The target is an ArsR-type helix-turn-helix domain protein from an unclassified member of Candidatus Saccharibacteria, and the sequence used here may be just one domain of it. The site takes in a helical surface and a neighbouring pair of strands joined by a loop.

Target sequence: MMNVRQVEKIVKGFANRRRIQILMIIENNPGITLYEIAQKAKIRFRNASEHTRKLAEAELIVKKYKAQTVEHRLTDRGRKALKFCRIIE

The binder is a 115-residue nanobody, which starts as: QVQLQESGGGLVQPGGSLRLSCAASGSISSALETGWYRQPPGKQREWVATIFDDGSTDYADSVKGRFAISRDNAKNTVYLQMNDLKPEDTAVYYCNAIFRNGESWGQGTQVTVSS

The predicted pose of the binder on its target:
Amino acid sequence: MMNVRQVEKIVKGFANRRRIQILMIIENNPGITLYEIAQKAKIRFRNASEHTRKLAEAELIVKKYKAQTVEHRLTDRGRKALKFCRIIE
Amino acid sequence: QVQLQESGGGLVQPGGSLRLSCAASGSISSALETGWYRQPPGKQREWVATIFDDGSTDYADSVKGRFAISRDNAKNTVYLQMNDLKPEDTAVYYCNAIFRNGESWGQGTQVTVSS
């Protein structure tokens, strides 16, 4: 049985053109840092910080904590969200 | 490279308060953001609060109205005032600072909220 509340949370997580752009950036650059995300997306750092938090909350990306850095990677759900976007564009 | 050290954790009863400090070994004035995260027992690290270089702040919904983040660039220190603490606030609390070329993280301080 589909959990519609969970599906709503996931869909709201990527229903934003910047967050879709960031998912593509992370797909192409696994392990990318937050500053690099902001630079590649050509958005202000504050906006990248907010968007990546929303993506992580929706479980579309995961933060991998290393000794002195935090890497961003897609989850399986994040890869499926991008695949969905490509199917419907 | 800036090093961060958290302090101020401890055991507190529900409804109590704690103030966490995050001392930096050097200047944090160039940090794009500084913030606090926490890792509850058996769970992944989760975001708590952020203060940006322009002084604006943002909070996780679970702590809004109870926690306050502040930053003192002259003292190279970030603070987290935690009020009305609840058992679900029990976690190891970490501070971070994000710069253009990377991030610095502290080693964490334990906060335990229990009767």

Residues are numbered sequentially along each chain, not by an antibody scheme. However plausible they look, all the structures and binding effects here are computed, not measured.

The target's helices present Tyr35, Phe45, Arg46, Ser49, Glu50 and Arg53, while its strands carry Tyr65 and Val70, with Lys66 to Thr69 looping between them. The nanobody's CDR1 sits over Tyr35 and Phe45, its CDR2 faces Arg46, Ser49 and Arg53, and its CDR3 reaches from Tyr35 across to the strands. Each step edits the nanobody and is compared with the reference, the best design so far, which at first is the starting sequence.

We begin with Leu32→Ile/Ser56→Gln. Leu32, in CDR1, lies against the target's Tyr35 and Phe45, and Ser56, in CDR2, hydrogen-bonds to its Arg46. The pair scores below the reference and is dropped. The predicted pose is too uncertain to read contacts from, and either edit could be responsible.

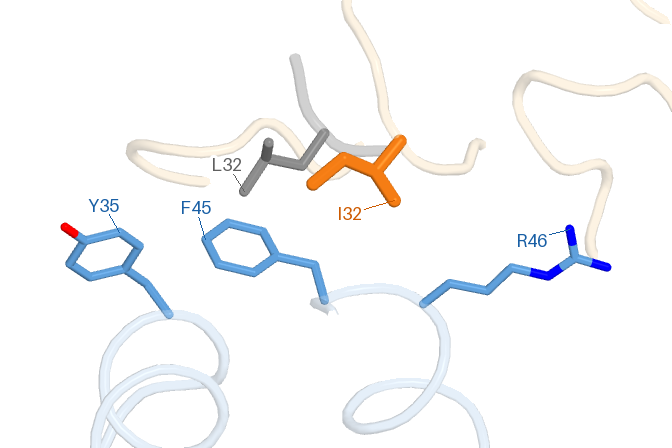
Leu32→Ile near the target's Tyr35, Phe45 and Arg46, with the old side chain in gray, the new one in orange and target residues in blue. Each close-up shows one of several predicted models, with close polar atoms joined by dashes; the text goes by what most predictions agree on, which may be fewer bonds.

Next comes Leu32→Phe/Arg100→Pro, which changes the same leucine along with a CDR3 arginine that also rests on the target's Tyr35. Predicted binding is weaker, so the reference stands. Again there is no reliable pose. A bulkier ring could crowd the site, or proline could distort CDR3, but this step cannot tell us which, if either.

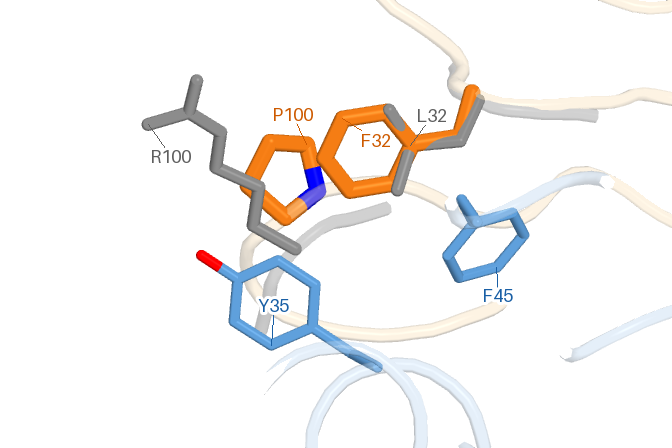
Leu32→Phe/Arg100→Pro with the target's Tyr35 and Phe45.

Glu103→His replaces a CDR3 acid that leans on the target's Val70. This edit is expected to help, and it enters the reference. The histidine packs against both Tyr65 and Val70 and hydrogen-bonds to the target backbone at Lys66 and Thr69. An imidazole probably suits this spot because it offers a flat face to the strand side chains and polar nitrogens to the loop's main chain.

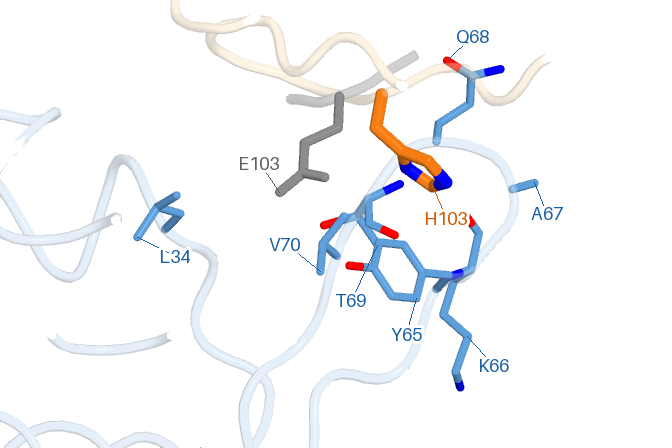
Glu103→His beside the target's Leu34 and the stretch from Tyr65 to Val70.

In CDR2, Phe52→Tyr adds a hydroxyl to a ring lying over the target's Arg46 and Ser49. The design scores above the reference and takes its place. Tyr52 keeps that packing, also touches the target's Phe45, and hydrogen-bonds to Ser49. The likely gain is a polar partner for the serine at no cost in aromatic surface.

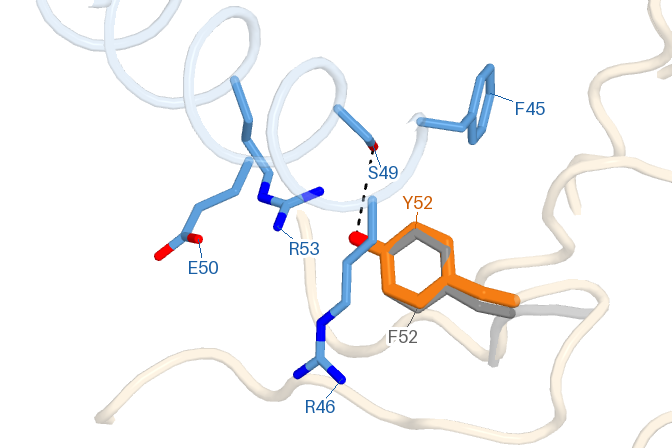
Phe52→Tyr among the target's Phe45, Arg46, Ser49, Glu50 and Arg53.

Gly102→Ser alters a CDR3 residue that only grazes the target's Gln68. Predicted binding is essentially unchanged, and the reference keeps its glycine. Ser102 does form a hydrogen bond with Gln68, but it runs from backbone to backbone, so the new side chain seems to contribute little.

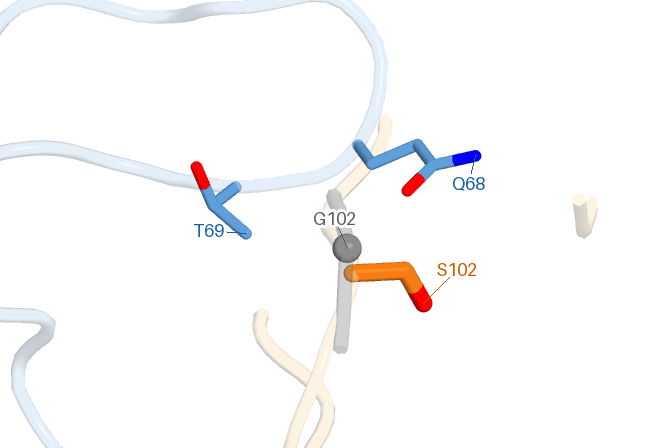
Gly102→Ser next to the target's Gln68 and Thr69.

The following step is Arg100→Lys/His103→Phe. Arg100 rests on the target's Tyr35, while His103 sits on Tyr65 and Val70 and bonds to the Lys66 backbone. Together the edits are expected to hurt, and neither is kept. Lys100 still meets Tyr35, and Phe103 packs against Tyr65, Lys66, Thr69 and Val70, but a phenyl ring cannot make the histidine's hydrogen bond. That loss is a plausible cause, though the lysine may share the blame.

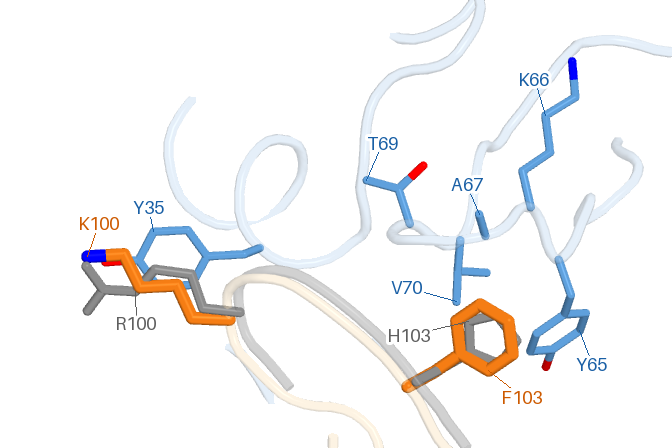
Arg100→Lys/His103→Phe with the target's Tyr35, Tyr65, Lys66, Ala67, Thr69 and Val70.

Asn96→His/Gly102→Ser combines two CDR3 positions that hardly reach the target, Asn96 near Tyr65 and Gly102 near Gln68. Predicted binding is stronger, and both edits are carried forward. His96 now packs against Tyr65, whereas Ser102 stays at the margin of Gln68. Since the serine alone made no clear difference on the same reference, the histidine probably supplies the gain, its ring bridging a gap that asparagine left open.

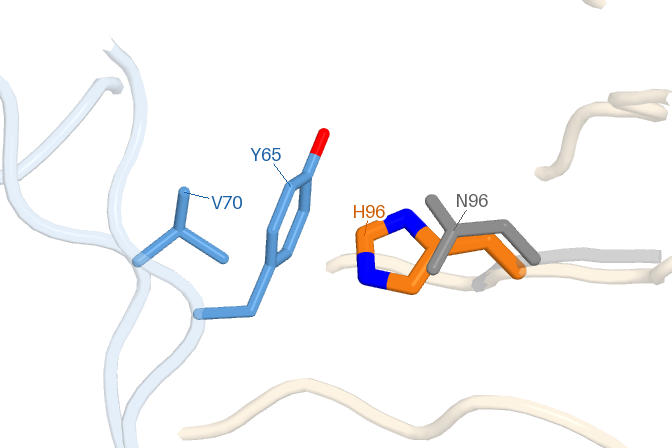
Asn96→His beside the target's Tyr65 and Val70.

Leu32→Val shortens the CDR1 side chain that contacts the target's Tyr35 and Phe45. It scores far below the reference and is discarded. Val32 leaves Tyr35 for Phe45 and Arg46, and the changes spread: the nanobody's Glu33 comes off Phe45, and its Tyr52 gives up Ser49 for the target's Glu50. New contacts, from binder Trp47 to target Glu57 and from binder Asp54 to target Arg46, do not compensate. Valine branches right beside the backbone, which may unsettle CDR1 and shift how the whole nanobody sits.

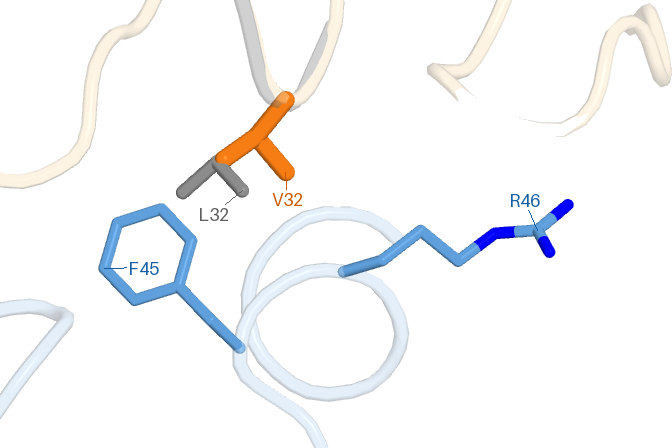
Leu32→Val with the target's Phe45 and Arg46, the old binder superposed on the new pose.

Asp58→Tyr changes a CDR2 residue in a mixed setting, salt-bridged to the target's Arg53 but close to the like charge of its Glu50. Predicted binding is weaker, so the aspartate stays. Tyr58 packs against Arg46 and Glu50. Nearby, the nanobody's Thr50 gains a hydrogen bond to Arg53 and its Tyr52 gains one to Glu50, while its Thr57 backbone lets go of Arg46. The salt bridge is apparently worth more than the new contacts and the relief of repulsion together.

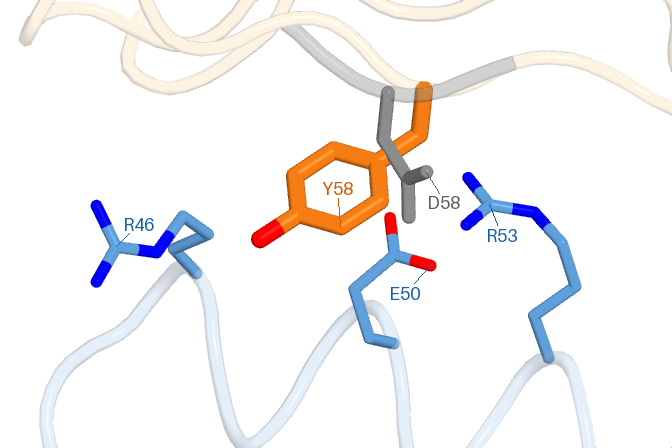
Asp58→Tyr among the target's Arg46, Glu50 and Arg53.

Thr50→Val swaps a hydroxyl for a methyl on a CDR2 residue that just brushes the target's Arg53. The edit is expected to hurt badly and is not kept. Val50 has only a glancing contact with Arg46, and hydrogen bonds disappear between the binder's Thr57 backbone and Arg46 and between its Arg100 and Tyr35. The residue's own contacts do not explain so large an effect; perhaps the hydroxyl helps hold the binding face in shape.

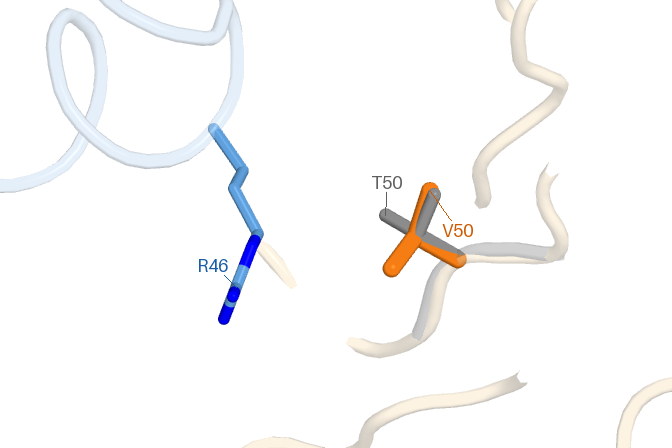
Thr50→Val near the target's Arg46, the old binder superposed on the new pose.

Tyr52→Glu puts an acid in place of the ring that covers the target's Arg46 and Ser49 and hydrogen-bonds to the serine. Predicted binding is much weaker, leaving the reference as it is. Glu52 touches Arg46 without forming a salt bridge, the Ser49 contacts are gone, and the binder's Thr57 loses its backbone bond to Arg46. Even beside an arginine, this position seems to need a broad ring more than a complementary charge.

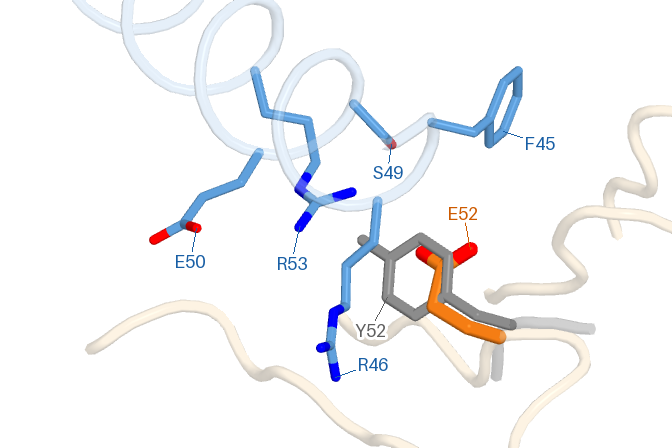
Tyr52→Glu among the target's Phe45, Arg46, Ser49, Glu50 and Arg53.

Leu32→Val/Asn101→Val pairs the CDR1 leucine on the target's Tyr35 and Phe45 with a CDR3 asparagine at the fringe of its Gln68. This design falls far below the reference and is set aside. Val101 remains peripheral, and Val32 again moves from Tyr35 to Arg46. The nanobody's Tyr52, Thr57 and Arg100 lose their hydrogen bonds to Ser49, Arg46 and Tyr35, respectively. Val32 alone had a similarly large effect, so it is probably enough to explain this one.

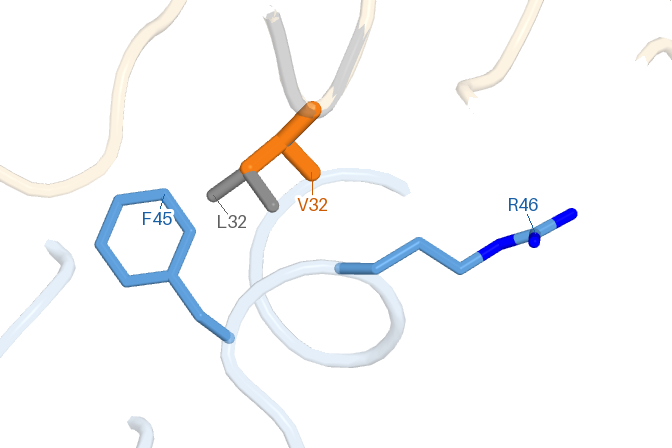
Leu32→Val with the target's Phe45 and Arg46, the old binder superposed on the new pose.

With Ser56→Trp/Ile98→Thr, the changes fall on the CDR2 serine hydrogen-bonded to the target's Arg46 and a CDR3 isoleucine lying against its Phe45. The pair scores above the reference, and both edits are adopted. Trp56 packs on Arg46, and Thr98 keeps the contact with Phe45. The nanobody's Asp54 regains the salt bridge to Arg46 that it had at the start, while the Thr57 backbone bond is lost, so that bond appears dispensable. An indole against an arginine is often favorable, but neither edit was tried alone and the credit cannot be divided.

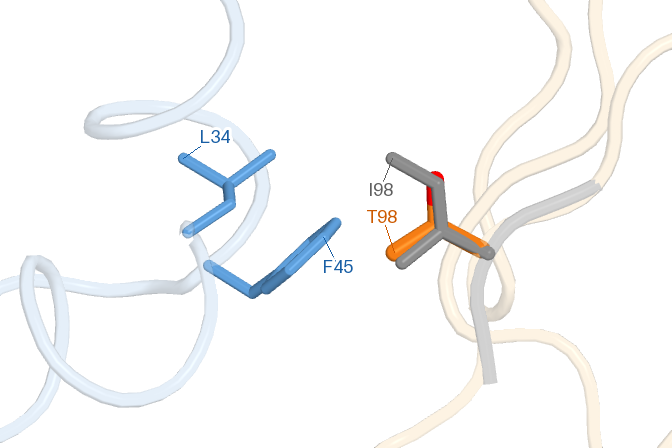
Ile98→Thr beside the target's Leu34 and Phe45.

Leu32→Ala cuts the side chain on the target's Tyr35 and Phe45 back to a methyl. It scores about level with the reference, which retains leucine. Ala32 still touches both rings, although the binder's Arg100 loses its hydrogen bond to Tyr35. Lost bulk is therefore an unlikely explanation for the valine results. Branching next to the backbone fits better, and would also fit the isoleucine design, though that carried a second edit and the reference has since changed.

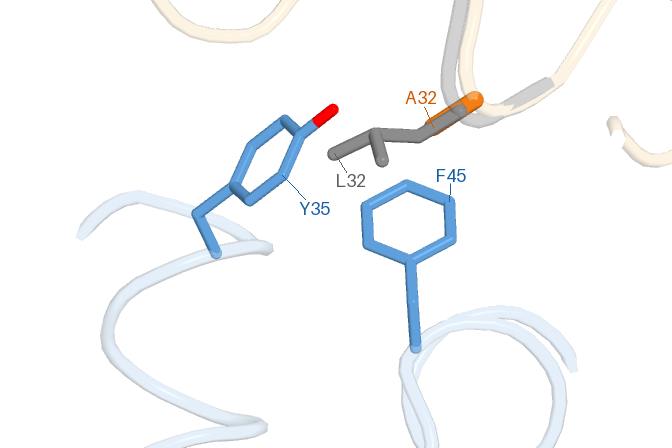
Leu32→Ala with the target's Tyr35 and Phe45.

Next door, Glu33→Leu replaces a CDR1 residue that lies along the target's Phe45 and hydrogen-bonds to its Ser49. Predicted binding drops sharply, and the glutamate is retained. Leu33 still contacts Phe45 but has nothing to offer Ser49, and the binder's Thr98 slips off Phe45. Glutamate probably works because it does both jobs, with its methylenes on the ring and its carboxylate at the serine.

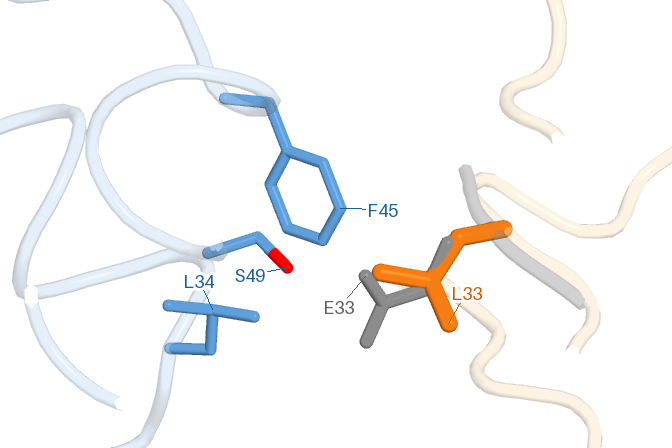
Glu33→Leu near the target's Leu34, Phe45 and Ser49.

Tyr52→Ser/Asn101→Arg changes the tyrosine that spans the target's Phe45, Arg46 and Ser49, together with an asparagine skimming its Gln68 and Thr69. The combination is expected to hurt and is not adopted. Ser52 scarcely reaches Arg46 and makes no bond to Ser49, while Arg101 is as marginal as the residue it replaces. Losing the ring is the likelier cause, in keeping with the glutamate result, although the two edits are not separated.

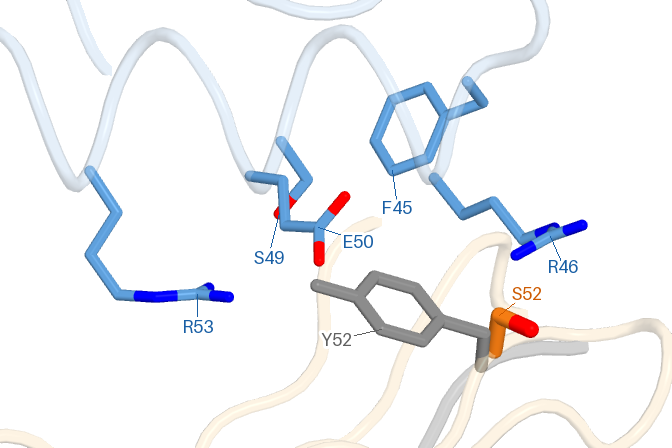
Tyr52→Ser among the target's Phe45, Arg46, Ser49, Glu50 and Arg53.

The best design overall carries Phe52→Tyr/Ser56→Trp/Asn96→His/Ile98→Thr/Gly102→Ser/Glu103→His. It scores far above the starting nanobody, and its interface is predicted with confidence.

Final sequence: QVQLQESGGGLVQPGGSLRLSCAASGSISSALETGWYRQPPGKQREWVATIYDDGWTDYADSVKGRFAISRDNAKNTVYLQMNDLKPEDTAVYYCHATFRNSHSWGQGTQVTVSS

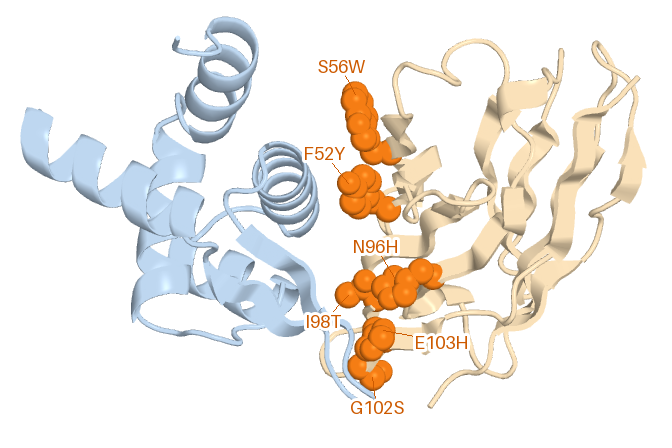
The final complex, with the target in pale blue, the binder in pale orange and the side chains that differ from the start as orange spheres.

For this target, the predictions favor side chains that combine packing with a well-placed polar group. The target's Phe45 and Ser49 are best met by the binder's Glu33 and Tyr52, each of which touches the ring and bonds to the serine. The target's arginines take acids, Asp54 for Arg46 and Asp58 for Arg53, and Trp56 over Arg46 is favored at least in company with Thr98 on Phase-adjacent packing against Phe45. On the strands, histidines at binder positions 96 and 103 cover Tyr65, with His103 also bonding to the loop backbone. The target's Tyr35 is held by the binder's Arg100 and by leucine or alanine at position 32, while binder positions 101 and 102 make little contact.

The predictions argue against valine, and possibly isoleucine, at binder position 32, against removing the ring at 52, and against trading the salt bridge at 58 for packing. They also disfavor purely hydrophobic replacements for Glu33, Thr50 and probably His103, even where the new side chain looks as though it should fit.